Client: The target is the heterocyst frequency control protein PatD from Cyanobacteriota, and the binder is a nanobody.
Target sequence: MLPLSYRERYQVFLETLKQLQEHLHTDFNPKQLKAIFSQLQAQFQEEIMSLTGEELTGETRSRWQSSQTEVHRMMRLLQNDMMFLQTSRSSQTSQQRLTTVRDRVGKLIDFADAFTKE
Starting nanobody, numbered sequentially along the chain: QVKLEESGGGSVQAGGSLRLSCAASGHIYMILQMGWFRQVPGKEREGVARIFTGRGYTWYADSVRDRFTISQDNAKNTVYLQMNSLKLEDTAIYYCTLRAVLDDDDGEVYKVWGQGTQVTVSS

Here is the predicted structure of the unmutated complex.
């Protein structure tokens, strides 16, 4: 079980992920999406990457470290996806990138949600 | 530019209540977060309460969780901090904070601090 301070930081991260998901589902407002994603990136840098894991031991630390590495990778990939989505001019290309972005956000939600519960 | 206007500070006896207000003005496209920090002279600023305006999620520091309530009026770009059951240790300068995207920006988040308002709790 993660410390309360870890779970609260993942909860903040999760709420912004859900906001992003909602906006990805309801409209294609690039400025709003960029704003929400910029907040998500700031929260990741300020709240999530600042967690060291020094309080964690054994299997809990190992699982957390592995998951944190995966979250970092997915955030980097999502940054690229969001950049392409914001610059896309074609509805076909935008739809394909939107599908990828929605999937990526969904997986990040699954990671964050698990950490708020454990 | 964006400006934060804080009000409602002052002096109160322990056990009393105060309500802080913070109104944001300027060319704001989207507010992402508003909140309150406080600072006792000689110490670092500490977070008190935050509200994430998109989904309305609220966060509180443990020291205030059941005594303070943050709320928002999105139509007025205003956040409130209701402070009940005030204690001597709540004495501090309270700063409003904002994270927002401005009308003329390309979606970058702008971080703004208020000027601070003094809250003094006496016995």
């Amino acid at each position: 079980m993660l410390p309360l301070s870890y779970r609260e930081r993942y909860q903040v991260f999760l709420e912004t992920l859900k906001q992003l998901q909602e906006h990805l589902h309801t409209d294609f407002n690039p400025k709003q999406l960029k704003a929400i994603f910029s907040q998500l990136q700031a929260q990741f840098q300020e709240e999530i990457m600042s967690l060291t894991g020094e309080e964690l031991t054994g299997e809990t630390r190992s699982r957390w470290q592995s998951s944190q590495t995966e979250v970092h990778r997915m955030m980097r990939l999502l940054q690229n996806d969001m950049m392409f989505l914001q610059t896309s001019r074609s509805s076909q290309t935008s739809q394909q990138r939107l599908t990828t972005v929605r999937d990526r956000v969904g997986k990040l939600i699954d990671f964050a949600d698990a950490f708020t519960k454990e | 530019q964006v400006k934060l206007e804080e009000s409602g500070g002052g002096s109160v006896q322990a056990g009393g209540s105060l309500r802080l207000s913070c109104a944001a003005s300027g060319h704001i496209y989207m507010i992402l977060q508003m909140g309150w920090f406080r600072q006792v002279p000689g110490k670092e600023r500490e977070g008190v309460a935050r509200i994430f305006t998109g989904r309305g999620y609220t966060w509180y520091a443990d020291s205030v969780r059941d005594r303070f309530t943050i709320s928002q009026d999105n139509a007025k770009n205003t956040v409130y901090l209701q402070m009940n059951s005030l204690k001597l240790e709540d004495t501090a300068i309270y700063y409003c904070t904002l994270r927002a995207v401005l009308d003329d920006d390309d979606g970058e988040v702008y971080k703004v601090w208020g000027q601070g308002t003094q809250v003094t709790v006496s016995s």
All structures here are computed, and each effect is a structure prediction model's score of the interface, with no laboratory confirmation.

Client: The first variant makes four changes: Tyr29 to Asn in CDR1, Gly54 to Tyr and Arg55 to Tyr in CDR2, and Gly107 to Tyr in CDR3. Tyr29 hydrogen-bonds to the target's Asn29 and lies against its Lys31 and Gln32. Arg55 pairs with Glu15 and Glu22 but sits close to Lys18, a like charge. The two glycines make only slight contacts. Could this set give the binder a tighter hold?

Consultant: Yes, a tighter hold is predicted, and all four changes carry forward. The pose shifts. Tyr54 now rests on the target's His23, Gln32 and Ile36, and Tyr55 on Gln19, Glu22 and His23, with a hydrogen bond to His23. Tyr107 covers Lys31, Lys34 and Ala35, while its backbone bonds to Ser38. Asn29 has no steady contact. The added aromatic surface probably outweighs the lost charge pairs, though no single change can be credited.

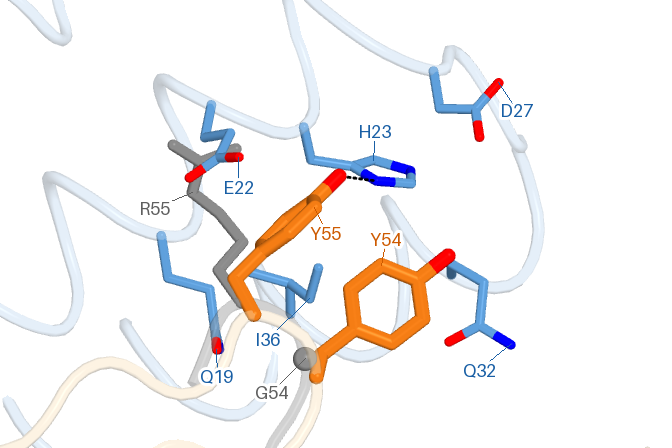
Binder changes Arg55 to Tyr and Gly54 to Tyr, old side chains gray and new ones orange, near the target's Gln19, Glu22, His23 and Ile36 in blue. Each close-up shows one of several predicted models, with close polar atoms joined by dashes; the description keeps to bonds found in a majority of the models.

Client: Next, two CDR2 changes: Arg50 to Trp and Trp59 to His. Arg50 touches the target's Val12 and forms a salt bridge with Glu47. Trp59 lies over Glu8, Gln11 and Val12 and hydrogen-bonds to Gln11. Would this variant be preferred over the baseline?

Consultant: No, the baseline is predicted to bind far better, and it stays. The model finds no pose it trusts, so there are no new contacts to read. One plausible reason is that Trp at 50 gives up the positive charge that faced Glu47.

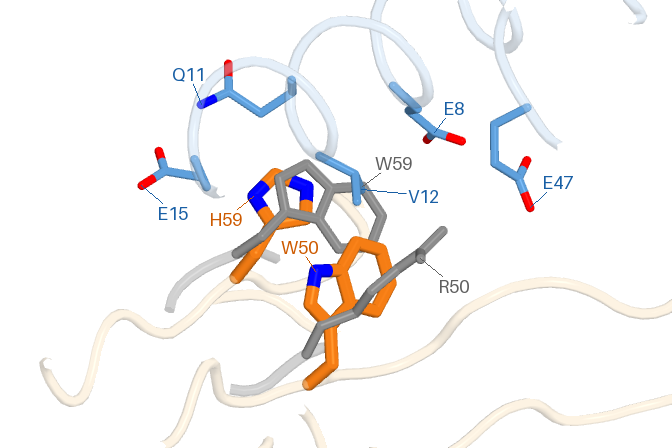
Binder changes Trp59 to His and Arg50 to Trp, near the target's Glu8, Gln11, Val12, Glu15 and Glu47.

Client: Now Tyr55 to His in CDR2, with Tyr107 to Ser and Val109 to Ile in CDR3. Tyr55 and Tyr107 make the contacts they gained in the first variant, and Val109 rests on the target's Ser38. Does this variant show enhanced affinity over the baseline?

Consultant: No, the predicted affinity is greatly diminished, and the baseline stays. The model cannot place the binder reliably. Ser is much smaller than Tyr and has no ring, so position 107 probably loses its cover over the target's Lys31, Lys34 and Ala35, but the three changes cannot be separated.

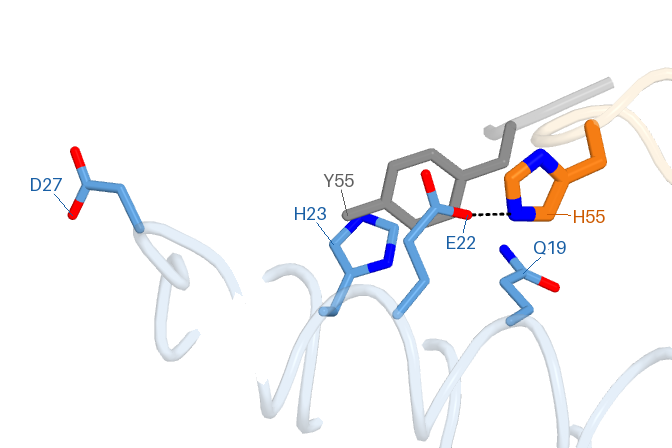
Binder change Tyr55 to His, near the target's Gln19, Glu22, His23 and Asp27.

Client: Say what Thr58 to Ala in CDR2 and Val109 to Ile in CDR3 do together. Thr58 only grazes the target's Glu15, and Val109 still sits on Ser38.

Consultant: They are predicted to loosen the interaction severely, so the baseline stays. Again no dependable pose emerges. Both changes are small, and the contacts don't explain so large a loss. The extra bulk of Ile may crowd the surface, but that is a guess.

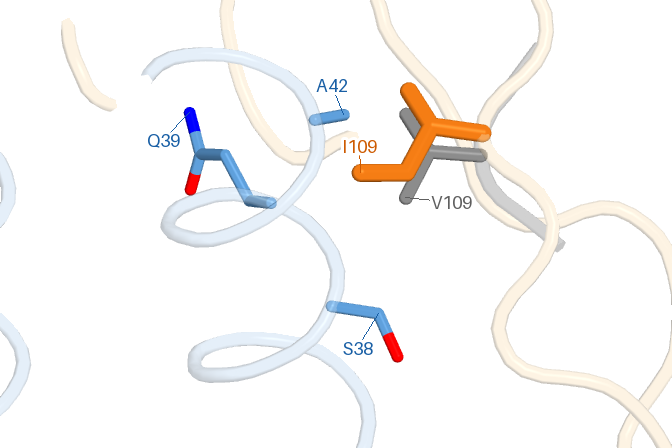
Binder change Val109 to Ile, with the variant laid onto the earlier pose, near the target's Ser38, Gln39 and Ala42.

Client: Four changes next: Phe52 to Leu and Tyr55 to Ser in CDR2, Arg99 to Lys and Tyr107 to Gly in CDR3. Phe52 lies on the target's Glu15 and Thr16, and Arg99 forms salt bridges with Glu46 and Glu47. Tyr55 and Tyr107 are as before. Beneficial, detrimental or neutral?

Consultant: Detrimental, by the prediction, though less drastically than the last three variants. The baseline stays. Leu52 reaches the target's Val12 and Glu15, and Ser55 keeps contact with Glu15. Lys99 holds nothing steadily, and Gly107 makes only slight contacts. Losing the ring at 107 and the charge pairs at 99 probably costs more than Leu52 gains.

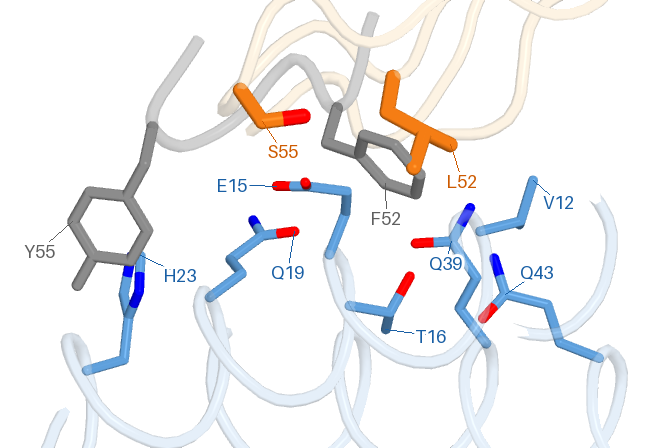
Binder changes Phe52 to Leu and Tyr55 to Ser, near the target's Val12, Glu15, Thr16, Gln19 and His23.

Client: Phe52 to Leu and Tyr55 to Ser return, now with Leu32 to Phe in CDR1. Leu32 touches the target's Ala35 and Gln39. Could this trio give a tighter hold?

Consultant: Yes, a tighter hold is predicted, and all three changes carry forward. Phe32 touches the target's Ala35, Ile36 and Gln39. Leu52 lies on Val12 and Glu15, while Ser55 makes only a slight contact with Glu15. The larger nonpolar ring at 32 likely suits Ala35 and Ile36. Since the 52 and 55 changes also appeared in the weaker previous variant, its loss may owe more to positions 99 and 107.

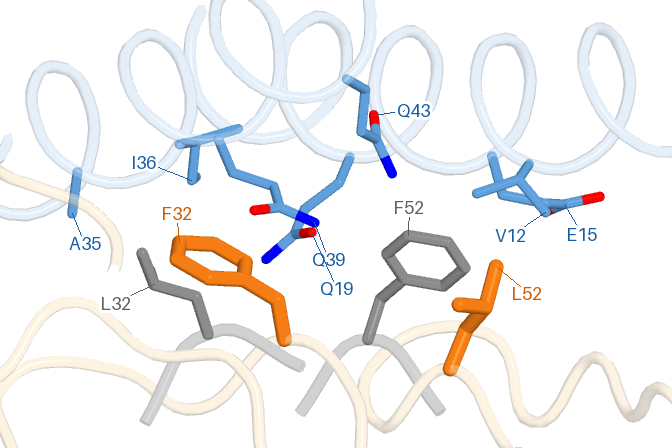
Binder changes Leu32 to Phe and Phe52 to Leu, near the target's Val12, Glu15, Ala35, Ile36 and Gln39.

Client: Now Tyr54 to His and Tyr57 to Gln in CDR2, plus Asp104 to Trp in CDR3. In the new baseline, Tyr54 lies on the target's Gln19 and His23 and hydrogen-bonds to Glu22. Tyr57 covers Gln11 and Glu15, and Asp104 grazes Lys31. Would this variant be preferred?

Consultant: No, the baseline is predicted to bind far better, and it stays. The pose moves to other target residues: His54 meets Leu98 and Arg102, and Trp104 covers Pro30, Leu85 and Gln86, with its side chain bonding to Leu85's backbone. Gln57 has no steady contact. Without the two Tyr rings, the original site probably loses its pull.

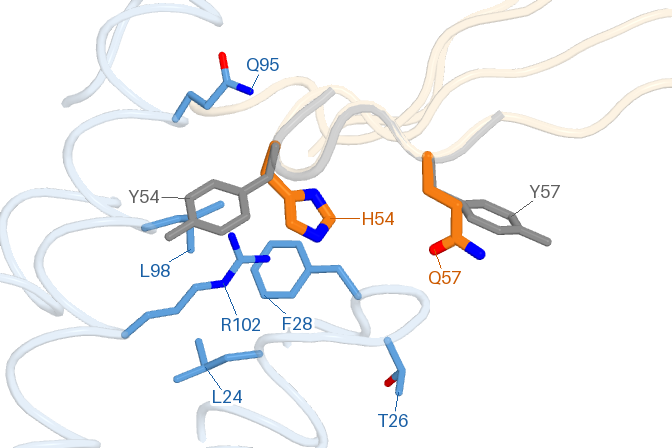
Binder changes Tyr54 to His and Tyr57 to Gln, with the old binder laid onto the new pose, near the target's Leu24, Phe28, Leu98 and Arg102.

Client: Four more: Phe32 to Ile in CDR1, Tyr57 to Arg and Trp59 to Leu in CDR2, and Asp104 to Pro in CDR3. Trp59 now hydrogen-bonds to the target's Glu8, and the other three touch what they did before. Is affinity enhanced?

Consultant: No, it is predicted to be greatly diminished, and the baseline stays. No credible pose is found. Arg57 could in principle attract the target's Glu15, but three aromatic side chains disappear at once, which is the likelier problem.

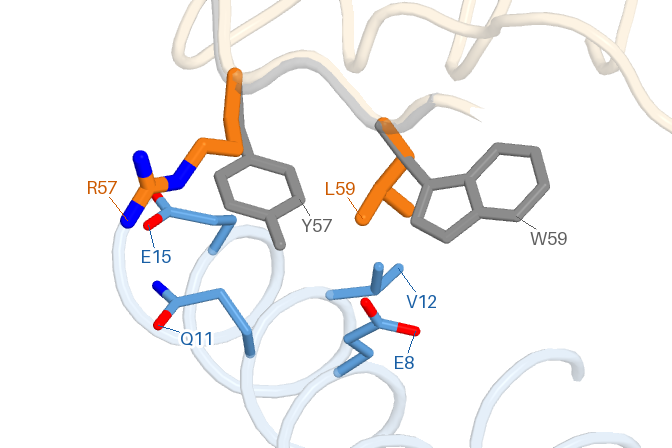
Binder changes Tyr57 to Arg and Trp59 to Leu, with the variant laid onto the earlier pose, near the target's Glu8, Gln11, Val12 and Glu15.

Client: Say what Met30 to Val in CDR1 and Tyr54 to Arg in CDR2 do. Met30 touches the target's Gln32, Ala35 and Ile36, and Tyr54 is unchanged since the last baseline.

Consultant: They are predicted to loosen the interaction badly, so the baseline stays. The model commits to no pose. Val is shorter than Met and may reach less of the nonpolar patch. Arg54 might have paired with the target's Glu22, yet the prediction shows no benefit from it.

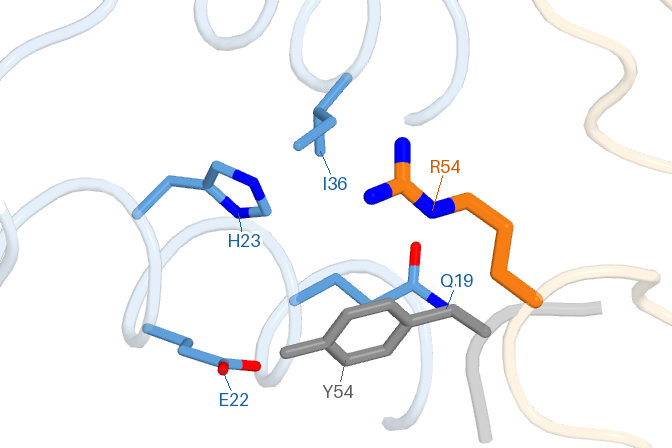
Binder change Tyr54 to Arg, near the target's Gln19, Glu22, His23 and Ile36.

Client: Choose a label for Phe32 to Trp in CDR1 with Tyr57 to Leu in CDR2. Phe32 covers the target's Ala35, Ile36 and Gln39, and Tyr57 covers Gln11 and Glu15.

Consultant: Detrimental, and strongly so in the prediction. The baseline stays, and the variant's pose cannot be trusted. Trp is bulkier than Phe and may not fit the same space, while Leu57 lacks the polar group that suits Gln11 and Glu15. Which change matters more is unknown.

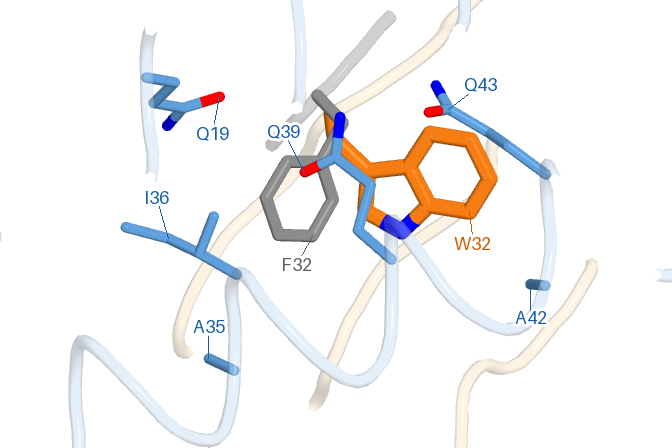
Binder change Phe32 to Trp, near the target's Ala35, Ile36, Gln39 and Ala42.

Client: Could Phe32 to Met, Arg50 to Met and Leu52 to Ile tighten the hold? Phe32 is as described, Arg50 now only grazes the target's Val12, and Leu52 lies on Val12 and Glu15.

Consultant: No, a far looser hold is predicted, and the baseline stays. Met32 keeps the target's Ile36 and Gln39 but loses Ala35. Met50 gains Val12, while Ile52 makes only slight contacts with Val12 and Gln43. Binder Arg65 also gains a salt bridge with Glu8, which evidently doesn't compensate. The branched Ile probably fits less well than Leu at 52.

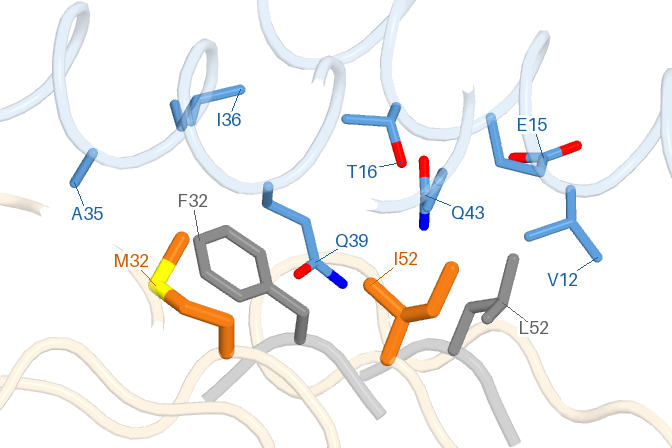
Binder changes Phe32 to Met and Leu52 to Ile, near the target's Val12, Glu15, Ala35, Ile36 and Gln39.

Client: Next come Tyr54 to Asn in CDR2, and Val101 to Asp and Tyr107 to Phe in CDR3. Val101 sits on the target's Ala35. Tyr107 covers Lys31, Lys34 and Ala35, with its backbone bonded to Ser38. Is this variant preferred?

Consultant: No, the baseline is predicted to bind far better, and it stays. Asn54 keeps only the target's Gln19, losing His23 and Glu22. Asp101 still touches Ala35, and Phe107 keeps Lys34 and the backbone bond. New salt bridges form elsewhere, so the count of charge pairs is not the issue. A charged Asp against nonpolar Ala35 is a likely weakness.

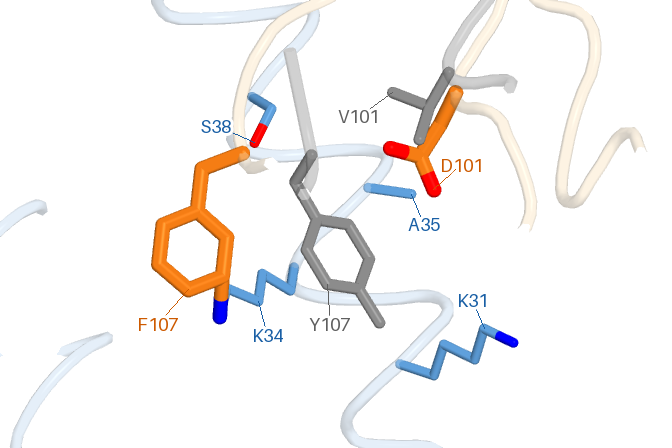
Binder changes Tyr107 to Phe and Val101 to Asp, near the target's Lys31, Lys34, Ala35 and Ser38.

Client: Now Asn29 to Tyr in CDR1, restoring the starting residue, and Arg50 to Lys in CDR2. Asn29 grazes the target's Ala35, and Arg50 grazes Val12. Is affinity enhanced?

Consultant: Yes, enhanced affinity is predicted, and both changes carry forward. Tyr29 covers the target's Lys31, Gln32 and Ala35, and its side chain hydrogen-bonds to Gln32's backbone. Lys50 still only grazes Val12. The new contacts make Tyr29 the likelier contributor, though the two were not tested apart.

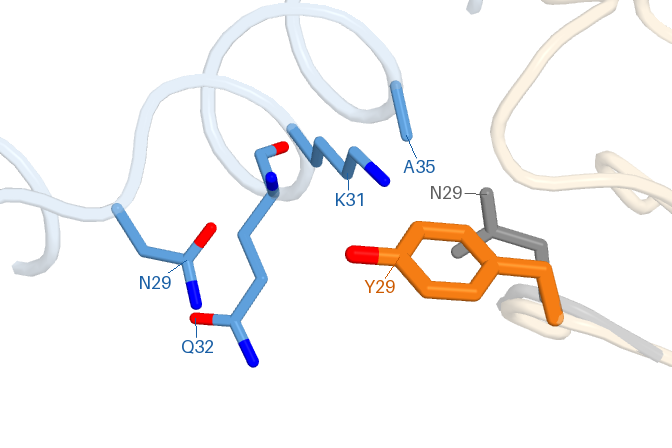
Binder change Asn29 to Tyr, near the target's Asn29, Lys31, Gln32 and Ala35.

Client: Say what four changes do: Tyr29 to Arg and Phe32 to Met in CDR1, Tyr54 to Ile in CDR2, Tyr107 to Trp in CDR3. All four old residues hold the contacts already described.

Consultant: They are predicted to loosen the interaction severely, and the baseline stays. No firm pose results. Arg29 would bring a positive charge towards the target's Lys31, a probable source of repulsion, but the other three changes may matter as much.

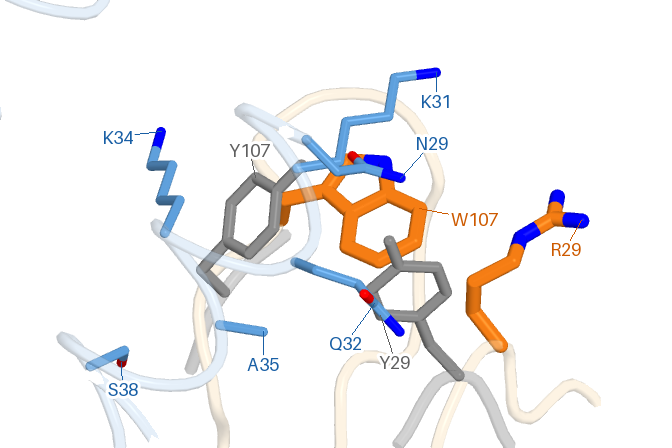
Binder changes Tyr107 to Trp and Tyr29 to Arg, near the target's Lys31, Gln32, Lys34, Ala35 and Ser38.

Client: Choose a label for Tyr29 to Ile, Tyr54 to Trp and Arg99 to Leu. Arg99, in CDR3, forms a salt bridge with the target's Glu46.

Consultant: Detrimental, by a wide margin in the prediction, so the baseline stays. The pose is again unreliable. Leu99 cannot pair with the target's Glu46, and that lost charge is a likely part of the cost.

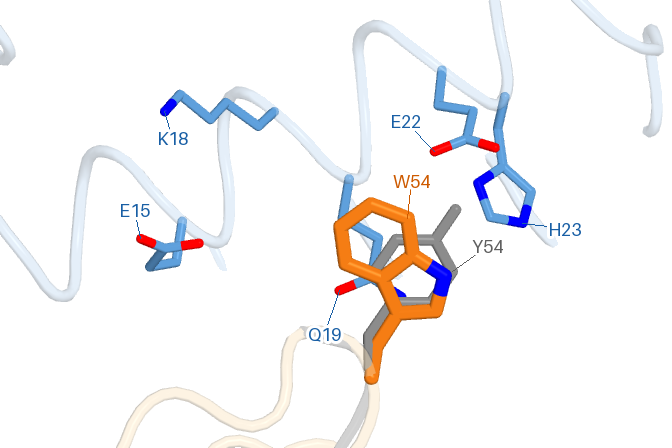
Binder change Tyr54 to Trp, with the variant laid onto the earlier pose, near the target's Glu15, Lys18, Gln19, Glu22 and His23.

Client: Could Lys50 to Trp and Tyr54 to Thr, both in CDR2, tighten the hold? Lys50 grazes the target's Val12, and Tyr54 touches Gln19, His23 and Glu22.

Consultant: No, a looser hold is predicted, though the drop is not among the large ones. The baseline stays. Trp50 does settle on the target's Val12. Thr54 touches and hydrogen-bonds to Gln19 but loses His23 and Glu22, probably because it is too small to span all three.

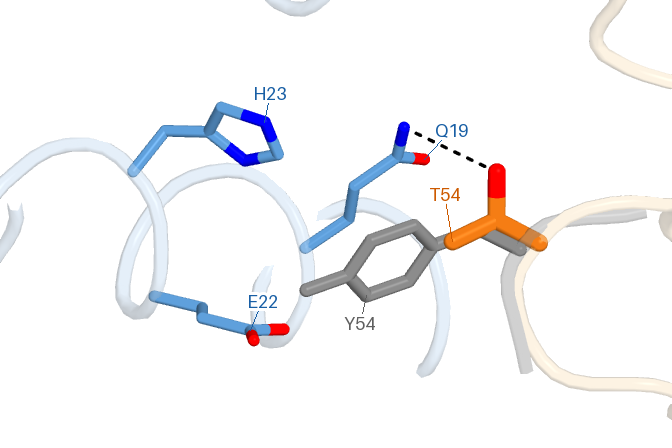
Binder change Tyr54 to Thr, near the target's Gln19, Glu22 and His23.

Client: Would a variant with Tyr29 to Lys, Leu52 to Met, Arg99 to Lys and Asp104 to Met be preferred? Asp104 now forms a salt bridge with the target's Lys31, and the other three are as before.

Consultant: No, the baseline is predicted to bind far better, and it stays. The model offers no convincing pose. Near the target's Lys31, the variant adds a positive charge at 29 and removes the negative one at 104, so repulsion is a reasonable inference.

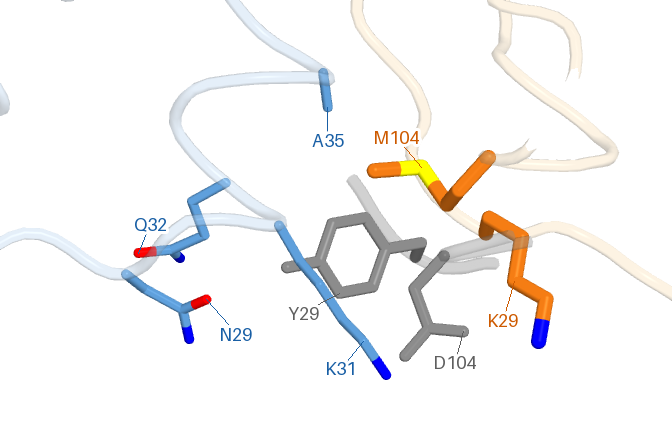
Binder changes Tyr29 to Lys and Asp104 to Met, near the target's Asn29, Lys31, Gln32 and Ala35.

Client: Does Ser55 to Tyr in CDR2, with Val101 to Leu and Tyr107 to Trp in CDR3, enhance affinity? Ser55 now hydrogen-bonds to the target's Glu15, Val101 sits on Ala35, and Tyr107 is unchanged.

Consultant: No, affinity is predicted to be greatly diminished, and the baseline stays. Tyr55 touches the target's Gln19 and Ile36, Leu101 moves to Ser38, and Trp107 spreads over Lys34, Phe37, Met82 and Met83. Tyr29 loses its hydrogen bond, and Met30 loses Gln32 and Ile36. The larger side chains probably disturb neighboring contacts.

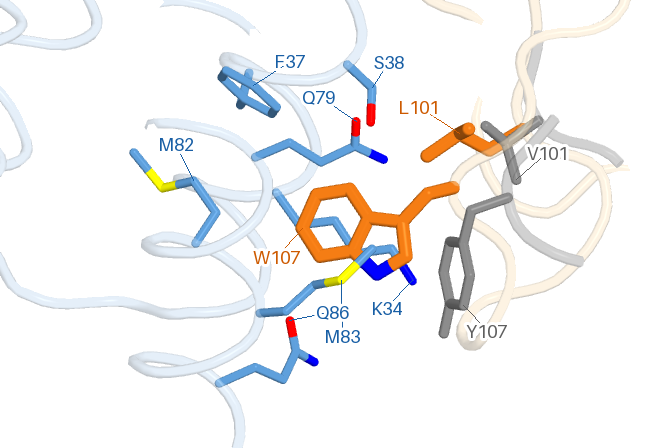
Binder changes Tyr107 to Trp and Val101 to Leu, with the old binder laid onto the new pose, near the target's Lys34, Phe37, Ser38, Met82 and Met83.

Client: Which design stands at the end, and what does this target want from a binder?

Consultant: The best is the baseline set by the Asn29 to Tyr and Arg50 to Lys variant, predicted to bind far better than the starting design.
Final nanobody: QVKLEESGGGSVQAGGSLRLSCAASGHIYMIFQMGWFRQVPGKEREGVAKILTYSGYTWYADSVRDRFTISQDNAKNTVYLQMNSLKLEDTAIYYCTLRAVLDDDDYEVYKVWGQGTQVTVSS

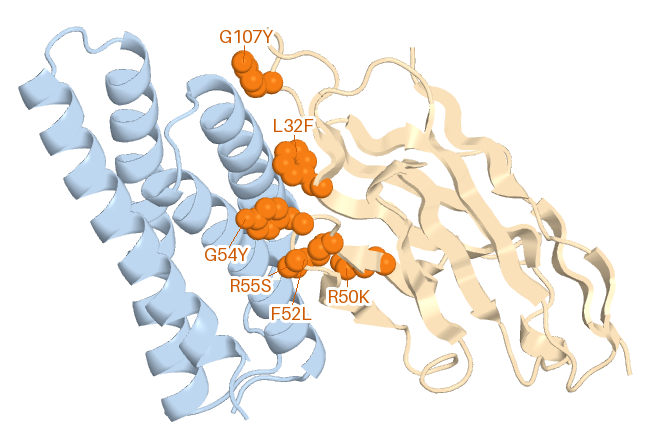
The whole final complex, target pale blue and binder pale orange, with side chains that differ from the start as orange spheres.

Consultant: The predictions favor a broad, mostly aromatic and nonpolar surface, edged with a few well-placed charges. In CDR1, Tyr29 suits the target's Lys31 and Gln32, while Met30 and Phe32 cover Ala35 and Ile36. In CDR2, Leu52 meets Val12, Tyr54 spans Gln19, Glu22 and His23, and Tyr57 and Trp59 serve the stretch from Glu8 to Glu15. Small Ser55 is enough beside Glu15. In CDR3, Tyr107 covers Lys31, Lys34 and Ala35, and compact Val101 and Val109 fit beside Ala35 and Ser38. Arg99 answers Glu46, and Asp104 answers Lys31.

What to avoid is less certain, because every variant combined changes. Still, every replacement tried for Tyr54, Tyr57, Trp59, Arg99 or Tyr107 in these later baselines came with a predicted loss, even Lys for Arg99 and Phe or Trp for Tyr107. The predictions also advise against positive charge at 29, a negative charge at 101, and extra bulk at 101 or 109. Position 50 seems to tolerate Arg or Lys, but Trp and Met there appeared only in weaker variants.